Designing a nanobody against a carrier domain-containing protein

The target was a carrier domain-containing protein from Alphaproteobacteria.

Target sequence: MSDKASIVQFLIAALEKKRGPVPGADAVEQERYRYLDGGHVDSFALLHFIMEIEAEYGITLTAEDTQSDEFRWIGGLAGLIAGKLG

Starting nanobody, numbered sequentially along the chain: QVQLQESGGGLVQPGGSLRLSCAASGLTYRYYVMSWYRQAPGKERELVATTLNTLGLTQYADSVKGRFTISRDNAKNTVSLQMNSLKPEDTAVYYCNLSGVLRGLEYDYWGQGTQVTVSS

This is the structural model for those sequences.
């Protein structure tokens, strides 16, 4: 069972592979990071990030999901993913 | 199978403008990046501009920032590259590229290219 905390760690690791350290002193601060607004991710990196999430959790991120504000920061995205896992 | 059709290339004087267009057909991907690349004679193909089909996320090569603008029409699955203030060094064959993901696999497609020549 994947909980939100483990999803947050997965997202941090995936983002750090692409563009380097996620800012924040701990996971609580890091999950507030707005990775789309902060220039952490370019178009190719974001495509690959979506692919990794869908593959890891076996979920589909819809257009409504990716257009939501929750999608734009780590904690919000982890919540979206957790919600799809039920 | 995705097919890409470029248009809009041609001969233009320095300081002039051109608008390239690339239409994608056969597209089944929920998420994809469309890009423009260019290749001048004797040089490697280089990235010019990219856009993801959602989120308004775009990037440009430093050599074209402020002069080129990539835009998309998702209803027609078309991207355009508005090229202003053209210089002789922009002379190249411009290629449209699409990178898509389906079920965790990445797929890559290329157009045939359109020639842009900037000359007096």
């Amino acid at each position: 069972m994947s909980d939100k905390a483990s999803i947050v760690q997965f997202l941090i690791a995936a983002l750090e592979k692409k563009r380097g350290p996620v800012p924040g002193a701990d996971a609580v601060e890091q999950e507030r990071y707005r990775y789309l607004d902060g220039g952490h991710v370019d178009s190719f990196a974001l495509l690959h990030f979506i692919m990794e999430i869908e593959a890891e959790y076996g979920i589909t991120l819809t257009a409504e999901d990716t257009q939501s504000d929750e999608f734009r920061w780590i904690g919000g995205l982890a919540g979206l993913i957790a919600g799809k896992l039920g | 199978q995705v097919q890409l059709q470029e248009s809009g290339g041609g001969l233009v004087q320095p300081g002039g403008s051109l608008r390239l267009s690339c239409a994608a057909s056969g597209l089944t991907y929920r998420y994809y990046v469309m890009s423009w690349y260019r290749q001048a004679p004797g040089k490697e193909r280089e990235l010019v501009a990219t856009t993801l089909n959602t989120l308004g996320l775009t990037q440009y090569a430093d050599s074209v920032k402020g002069r080129f603008t990539i835009s998309r029409d998702n209803a027609k699955n078309t991207v355009s590259l508005q090229m202003n203030s053209l210089k002789p060094e922009d002379t190249a064959v411009y290629y449209c590229n699409l990178s898509g993901v389906l079920r965790g696999l990445e797929y890559d497609y290329w157009g045939q290219g359109t020639q842009v020549t900037v000359s007096s």

All structures and outcomes here were computed rather than measured, and real binding may differ.

The first design changed G to A at position 104, in the binder's CDR3, where glycine grazed target M51. With this edit, predicted affinity fell below that of the start, which remained the working design. No reliable pose emerged; the loop may have needed glycine's flexibility.

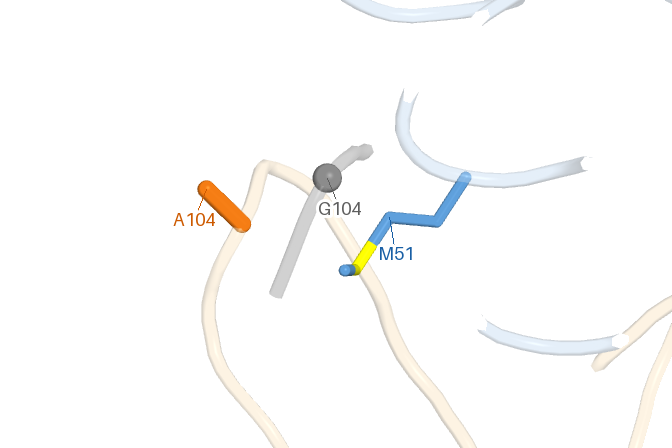
G to A at 104 near target M51, overlaid on the earlier pose, with the old side chain gray, the new orange and target residues blue. Here and below, any dashes link polar atoms that lie close in one sampled model; the text follows the consensus of the predictions, so the two can differ.

The next design combined Y to L at position 31, S to R at 35, T to I at 50 and L to Y at 55. Binder Y31 had packed against target I50 and T66 and hydrogen-bonded to the backbone of L61 and T62. Binder S35 and T50 had met target F44, the former faintly, and binder L55 had touched target L46 and F71. The design was predicted to finish far behind the working design. Its placement was uncertain, and no single edit could be blamed.

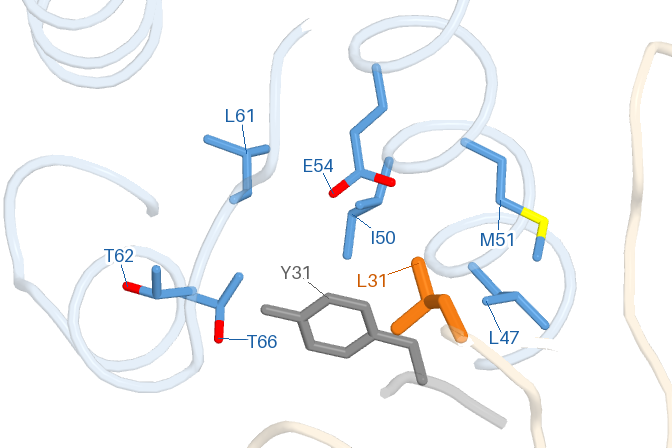
Y to L at 31, with target I50, L61, T62 and T66.

Y to R at position 31 came alone, replacing that same CDR1 tyrosine. The predicted outcome was a large loss, with no dependable pose. Flexible, charged arginine probably substituted poorly for the ring's packing and the hydrogen bonds.

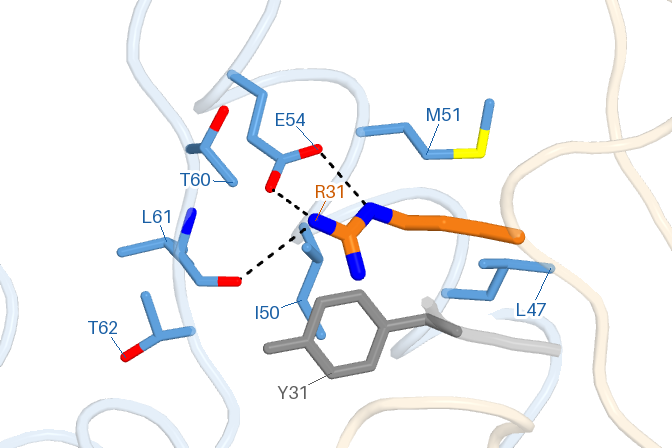
Y to R at 31, with target I50, E54, L61 and T62.

Y to R at position 31 was then paired with R to S at 30, where the binder's arginine had formed a salt bridge with target E54. This variant was expected to lose much affinity. Again the pose was unresolved, so removing the neighboring charge offered no rescue.

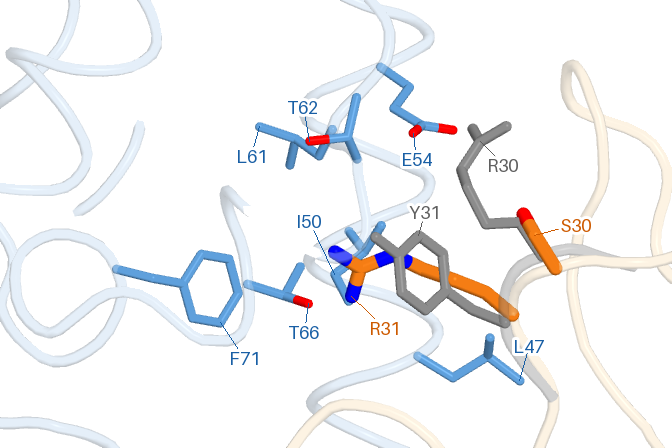
Y to R at 31 and R to S at 30, overlaid on the earlier pose near target I50, E54 and T66.

Q to L at position 59 replaced a CDR2 glutamine that lay against target D42 and hydrogen-bonded to S43, including its backbone. The edit was a predicted setback for binding. No trustworthy pose resulted, plausibly because leucine's side chain cannot form those bonds.

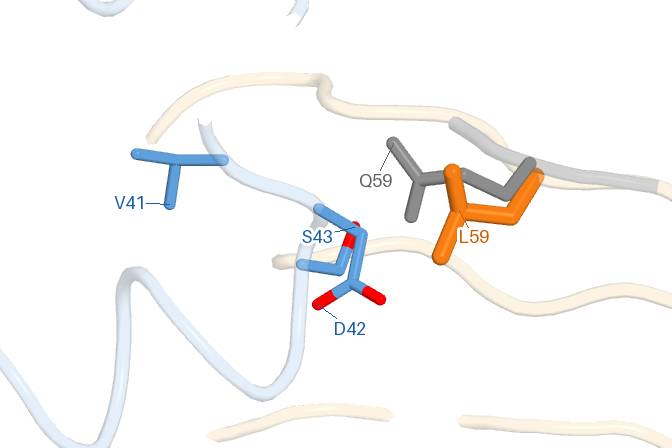
Q to L at 59, overlaid on the earlier pose near target D42 and S43.

G to R at position 104 revisited the glycine beside target M51. In its presence, modelled binding appeared diminished. The arginine found no lasting partner, and although small contacts formed elsewhere, binder Q59 lost a hydrogen bond to target S43. A side chain here may have disturbed the loop.

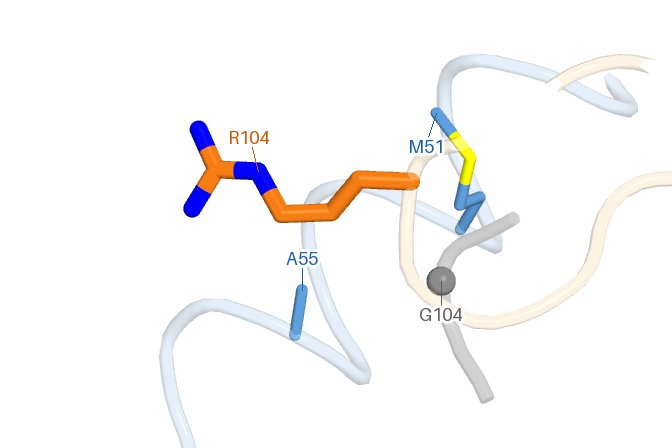
G to R at 104, with target M51 and A55.

L to F at position 52 enlarged a CDR2 residue that rested on target L46. With phenylalanine, predicted affinity rose, and this became the working design. The ring reached target S43, L46, L47 and I50, while binder T54 and L55 gained contacts along target A63, T66 and Q67. The broader side chain probably filled the hydrophobic surface better.

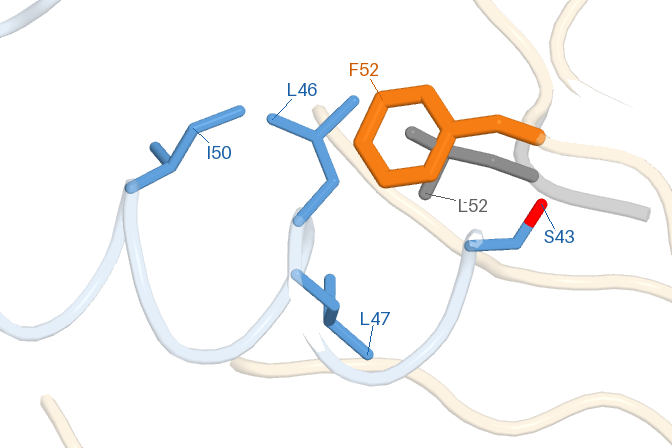
L to F at 52, with target S43, L46, L47 and I50.

The following design made Y to R at position 31, L to I at 57, V to I at 101 and E to T at 106. Besides Y31's contacts, this put in play binder L57's with target D42, S43 and L46, V101's with target L47 and M51, and E106's hydrogen bond to target H48. It came out far behind the working design in the prediction. The pose shifted: binder R31 formed a salt bridge with target E54, but binder V33 and T50 left target F44. The new contacts apparently did not repay those lost.

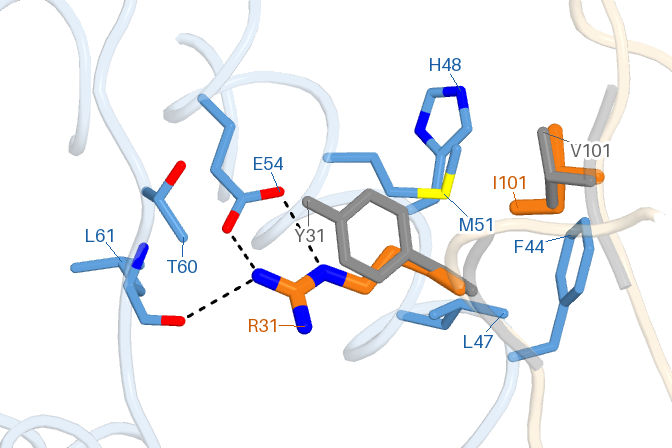
Y to R at 31 and V to I at 101, with the old binder overlaid on the new pose near target F44, L47, M51 and E54.

Next came T to V at position 50, F to M at 52, T to L at 54 and S to I at 99. Binder T50 had touched target F44, F52 had covered the patch around target L46, T54 had hydrogen-bonded to target T66 and Q67, and S99 had brushed target F44 and L47. The computed outcome was a large loss. Binder I99 packed more closely, but M52 reached only target L46 and L47, and L54 made no hydrogen bonds. Either deficit could have contributed.

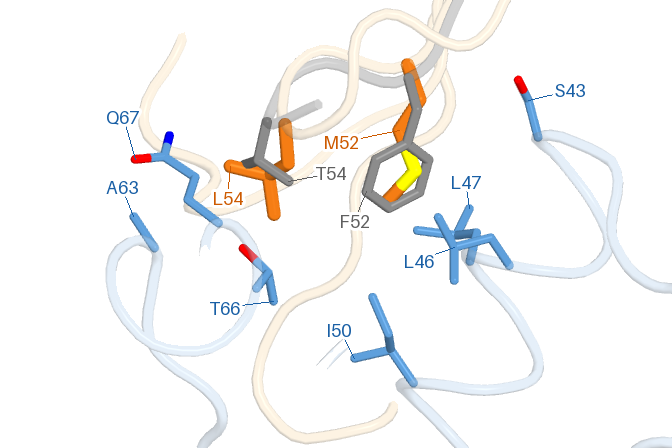
F to M at 52 and T to L at 54, with target L46, I50, T66 and Q67.

L to I at position 55 came with G to D at 56, both in CDR2. The leucine had touched target L46, T66 and F71, and the glycine nothing consistently. The variant was predicted to gain affinity and became the working design. Binder I55 exchanged target F71 for L36 and Q67, while D56 made no stable contact. The branched isoleucine may have fitted better, though neither edit was tried alone.

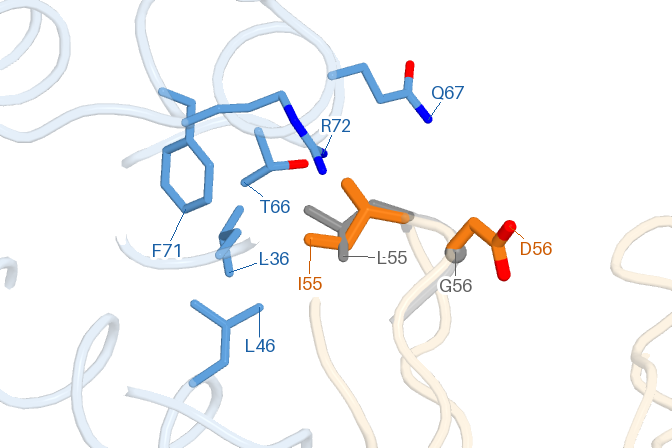
L to I at 55 and G to D at 56, with target L36, L46, T66 and Q67.

Another design made Y to H at position 31, Y to F at 32, V to F at 33 and F to V at 52. Binder Y31 and F52 had flanked target I50, Y32 had grazed target L47, and V33 had sat against target S43, F44 and L47. Together the edits were a major predicted setback. The pose was uncertain; crowding at 33 and lost bulk at 52 were possible causes.

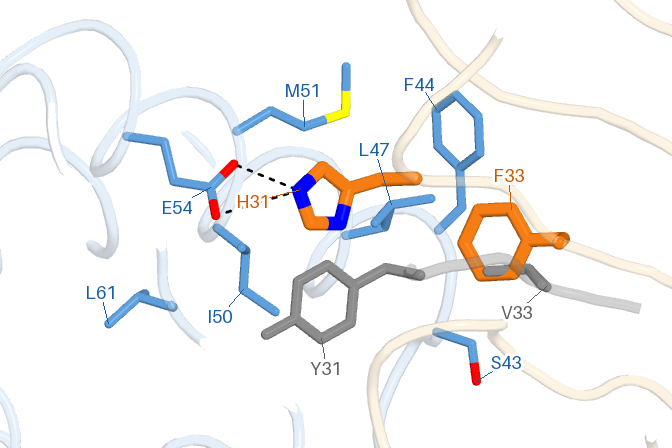
Y to H at 31 and V to F at 33, with target F44, L47, I50 and L61.

R to N at position 30, Y to I at 31, S to L at 99 and V to Y at 101 followed. The binder's old residues had supplied, respectively, the salt bridge to target E54, bonds to the target's L61 and T62 backbone, light contact with target F44 and L47, and packing on target L47 and M51. Modelled binding appeared enhanced, and all were carried forward. Binder N30 and I31 met only target A63, but L99 packed against target F44 and L47, and Y101 added a hydrogen bond to target E54. Fuller CDR3 packing may have offset the reduced CDR1 contact.

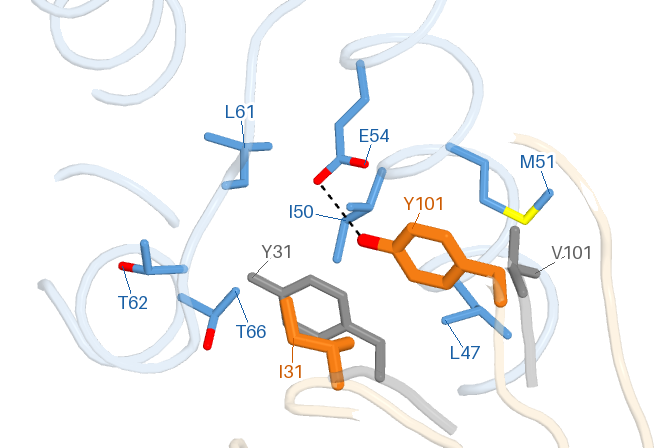
Y to I at 31 and V to Y at 101, with target L47, M51, E54 and T66.

V to W at position 33 and L to M at 99 altered binder residues that both touched target F44 and L47. With them, predicted affinity fell steeply. No credible pose was found, perhaps because tryptophan was too bulky for this central site.

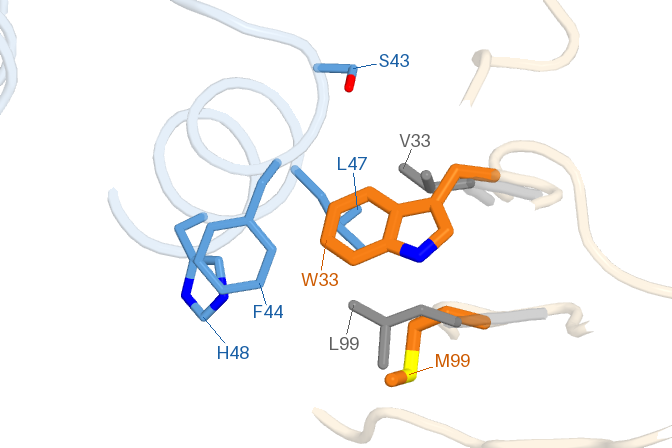
V to W at 33 and L to M at 99, with target S43, F44 and L47.

G to F at position 104 again replaced the glycine near target M51. The prediction put it far behind the working design. The ring reached target E54 and A55, but binder F52 lost target I50 and its backbone bond to target S43. Contact at the edge seemingly came at the center's expense.

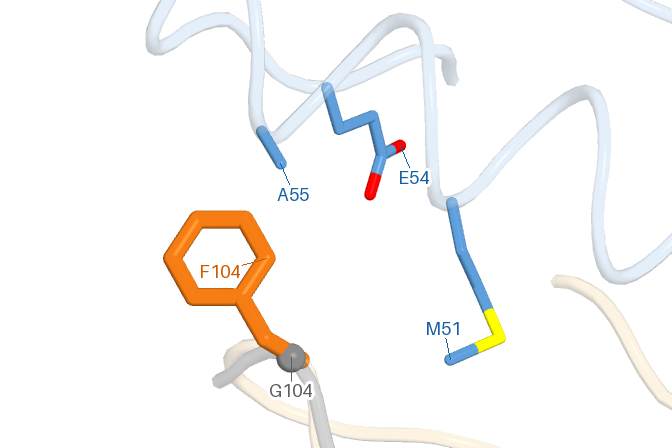
G to F at 104, with target M51, E54 and A55.

Y to R at position 101 replaced the tyrosine lying on target L47 and M51 and bonded to E54. The predicted outcome was a wash, so tyrosine stayed. Arginine kept the packing on L47 and M51, formed a salt bridge with target E54 and bonded to the target's L61 backbone. Its long stem probably stood in for the ring.

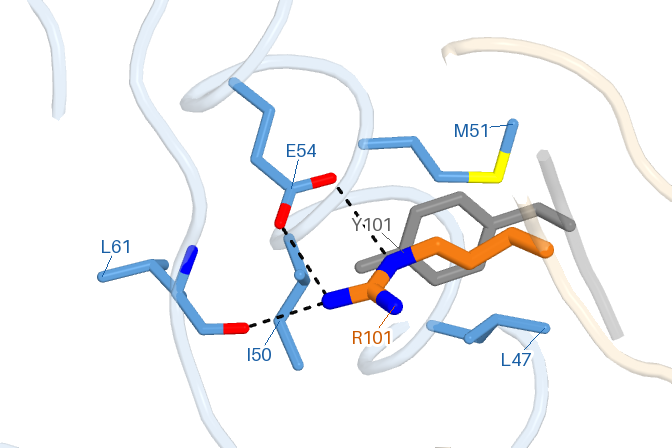
Y to R at 101, with target L47, M51, E54 and L61.

Then came I to Q at position 31, S to N at 35, F to M at 52 and Y to F at 101. Binder I31 had touched target A63, S35 had skimmed target F44, F52 had spanned target S43 to I50, and Y101 had bonded to target E54. The variant was expected to lose much affinity. Binder Q31 gained hydrogen bonds, but M52 again covered less surface, F101 lost target E54, and Q59 lost a bond to target S43. Weakened central contacts were a likely cause.

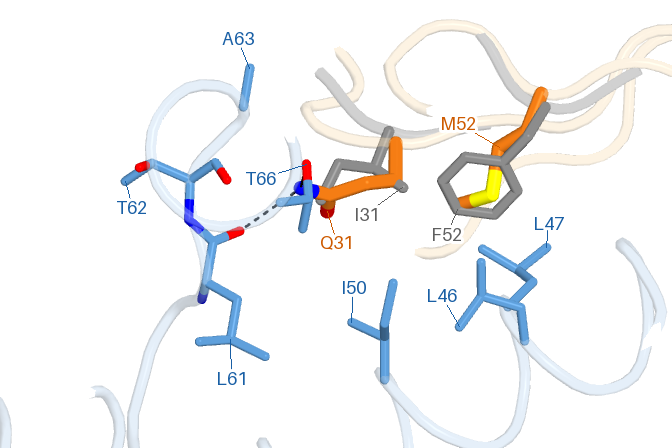
I to Q at 31 and F to M at 52, with target L46, I50, L61 and T66.

G to A at position 100 changed a CDR3 glycine with no regular target contact. It was a predicted improvement and joined the working design. Alanine only grazed target L47, while binder I31 gained target L61, Y101 traded target E54 for H48, and E106 lost its bond to target H48. These contacts did not clearly explain the gain; alanine may have steadied the loop.

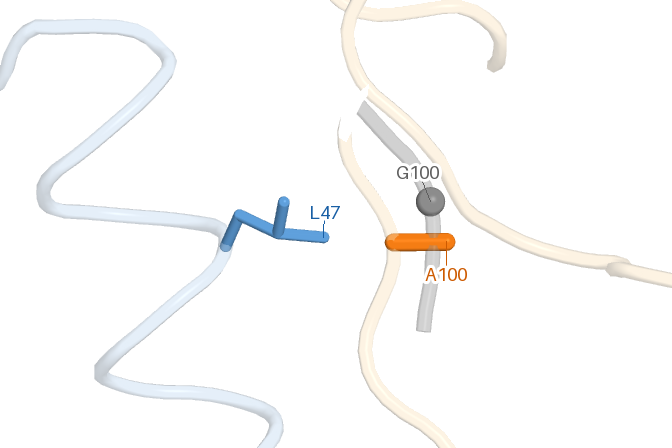
G to A at 100, with target L47.

A further design made Y to R at position 32, T to V at 54, A to P at 100 and Y to F at 101. Binder Y32 and A100 had brushed target L47, T54 had bonded to target T66 and Q67, and Y101 had covered target L47, H48 and M51. Modelled binding appeared greatly diminished. The pose was unreliable; the missing threonine hydroxyl or proline's rigidity could have mattered.

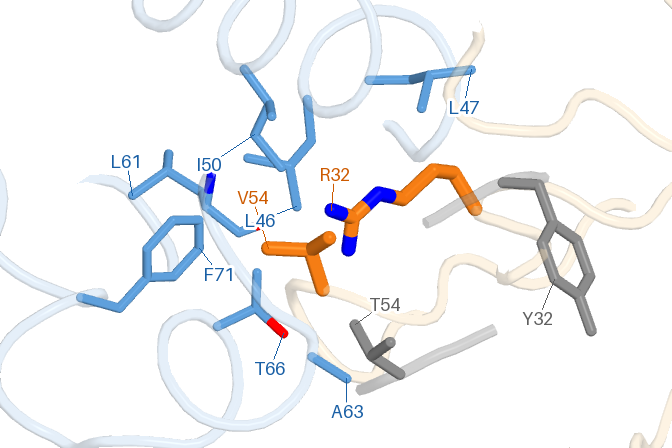
T to V at 54 and Y to R at 32, overlaid on the earlier pose near target L47, A63 and T66.

T to S at position 50 trimmed a CDR2 residue touching target F44. Predicted affinity held about steady, and threonine stayed. Serine still reached F44, suggesting the methyl group mattered little, although binder I31 lost target L61.

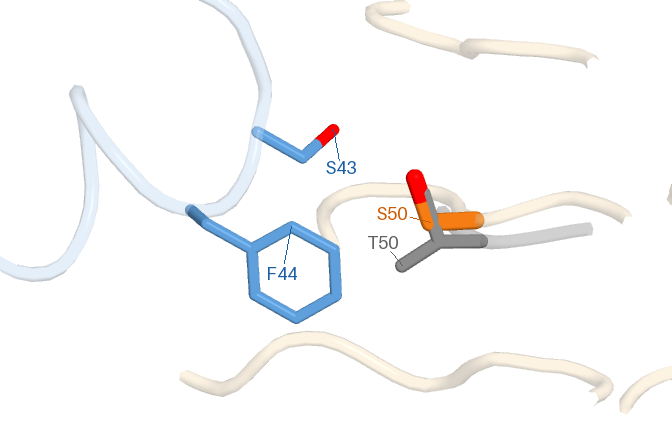
T to S at 50, with target S43 and F44.

The best design was therefore the one completed by G to A at position 100, carrying binder N30, I31, F52, I55, D56, L99, A100 and Y101. It was predicted to bind far better than the start, with a confidently modelled interface.

Final sequence: QVQLQESGGGLVQPGGSLRLSCAASGLTYNIYVMSWYRQAPGKERELVATTFNTIDLTQYADSVKGRFTISRDNAKNTVSLQMNSLKPEDTAVYYCNLLAYLRGLEYDYWGQGTQVTVSS

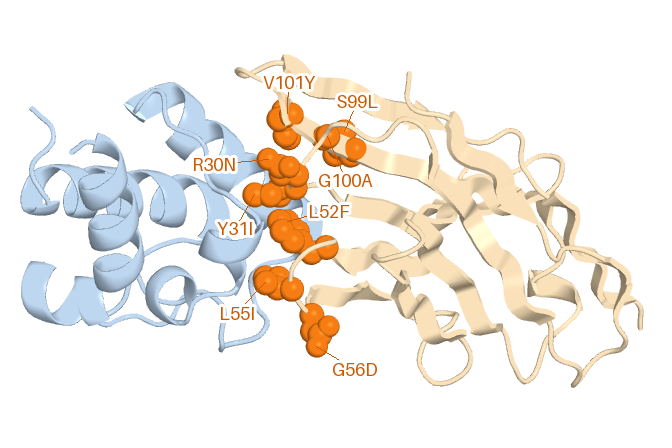
The final complex, with the target pale blue, the binder pale orange and side chains changed from the start as orange spheres.

The predictions favored hydrophobic cover for the target's helical face of F44, L46, L47, I50 and M51. On the binder, that meant an aromatic ring at 52, compact V33, leucine at 99, a small residue at 50 and a long side chain, tyrosine or arginine, at 101. Around this center they favored binder Q59 and the L57 backbone bonding to target S43, and binder T54 and I55 meeting target T66 and Q67. Isoleucine at 31 served in company with other edits, and alanine was preferred to glycine at 100.

The predictions disfavored arginine at binder position 31, leucine at 59 and every replacement tried for G104. Designs that enlarged 33 or gave up the ring at 52 also fared poorly, though always alongside other edits. Bonds to target E54 appeared dispensable, since the best design had none.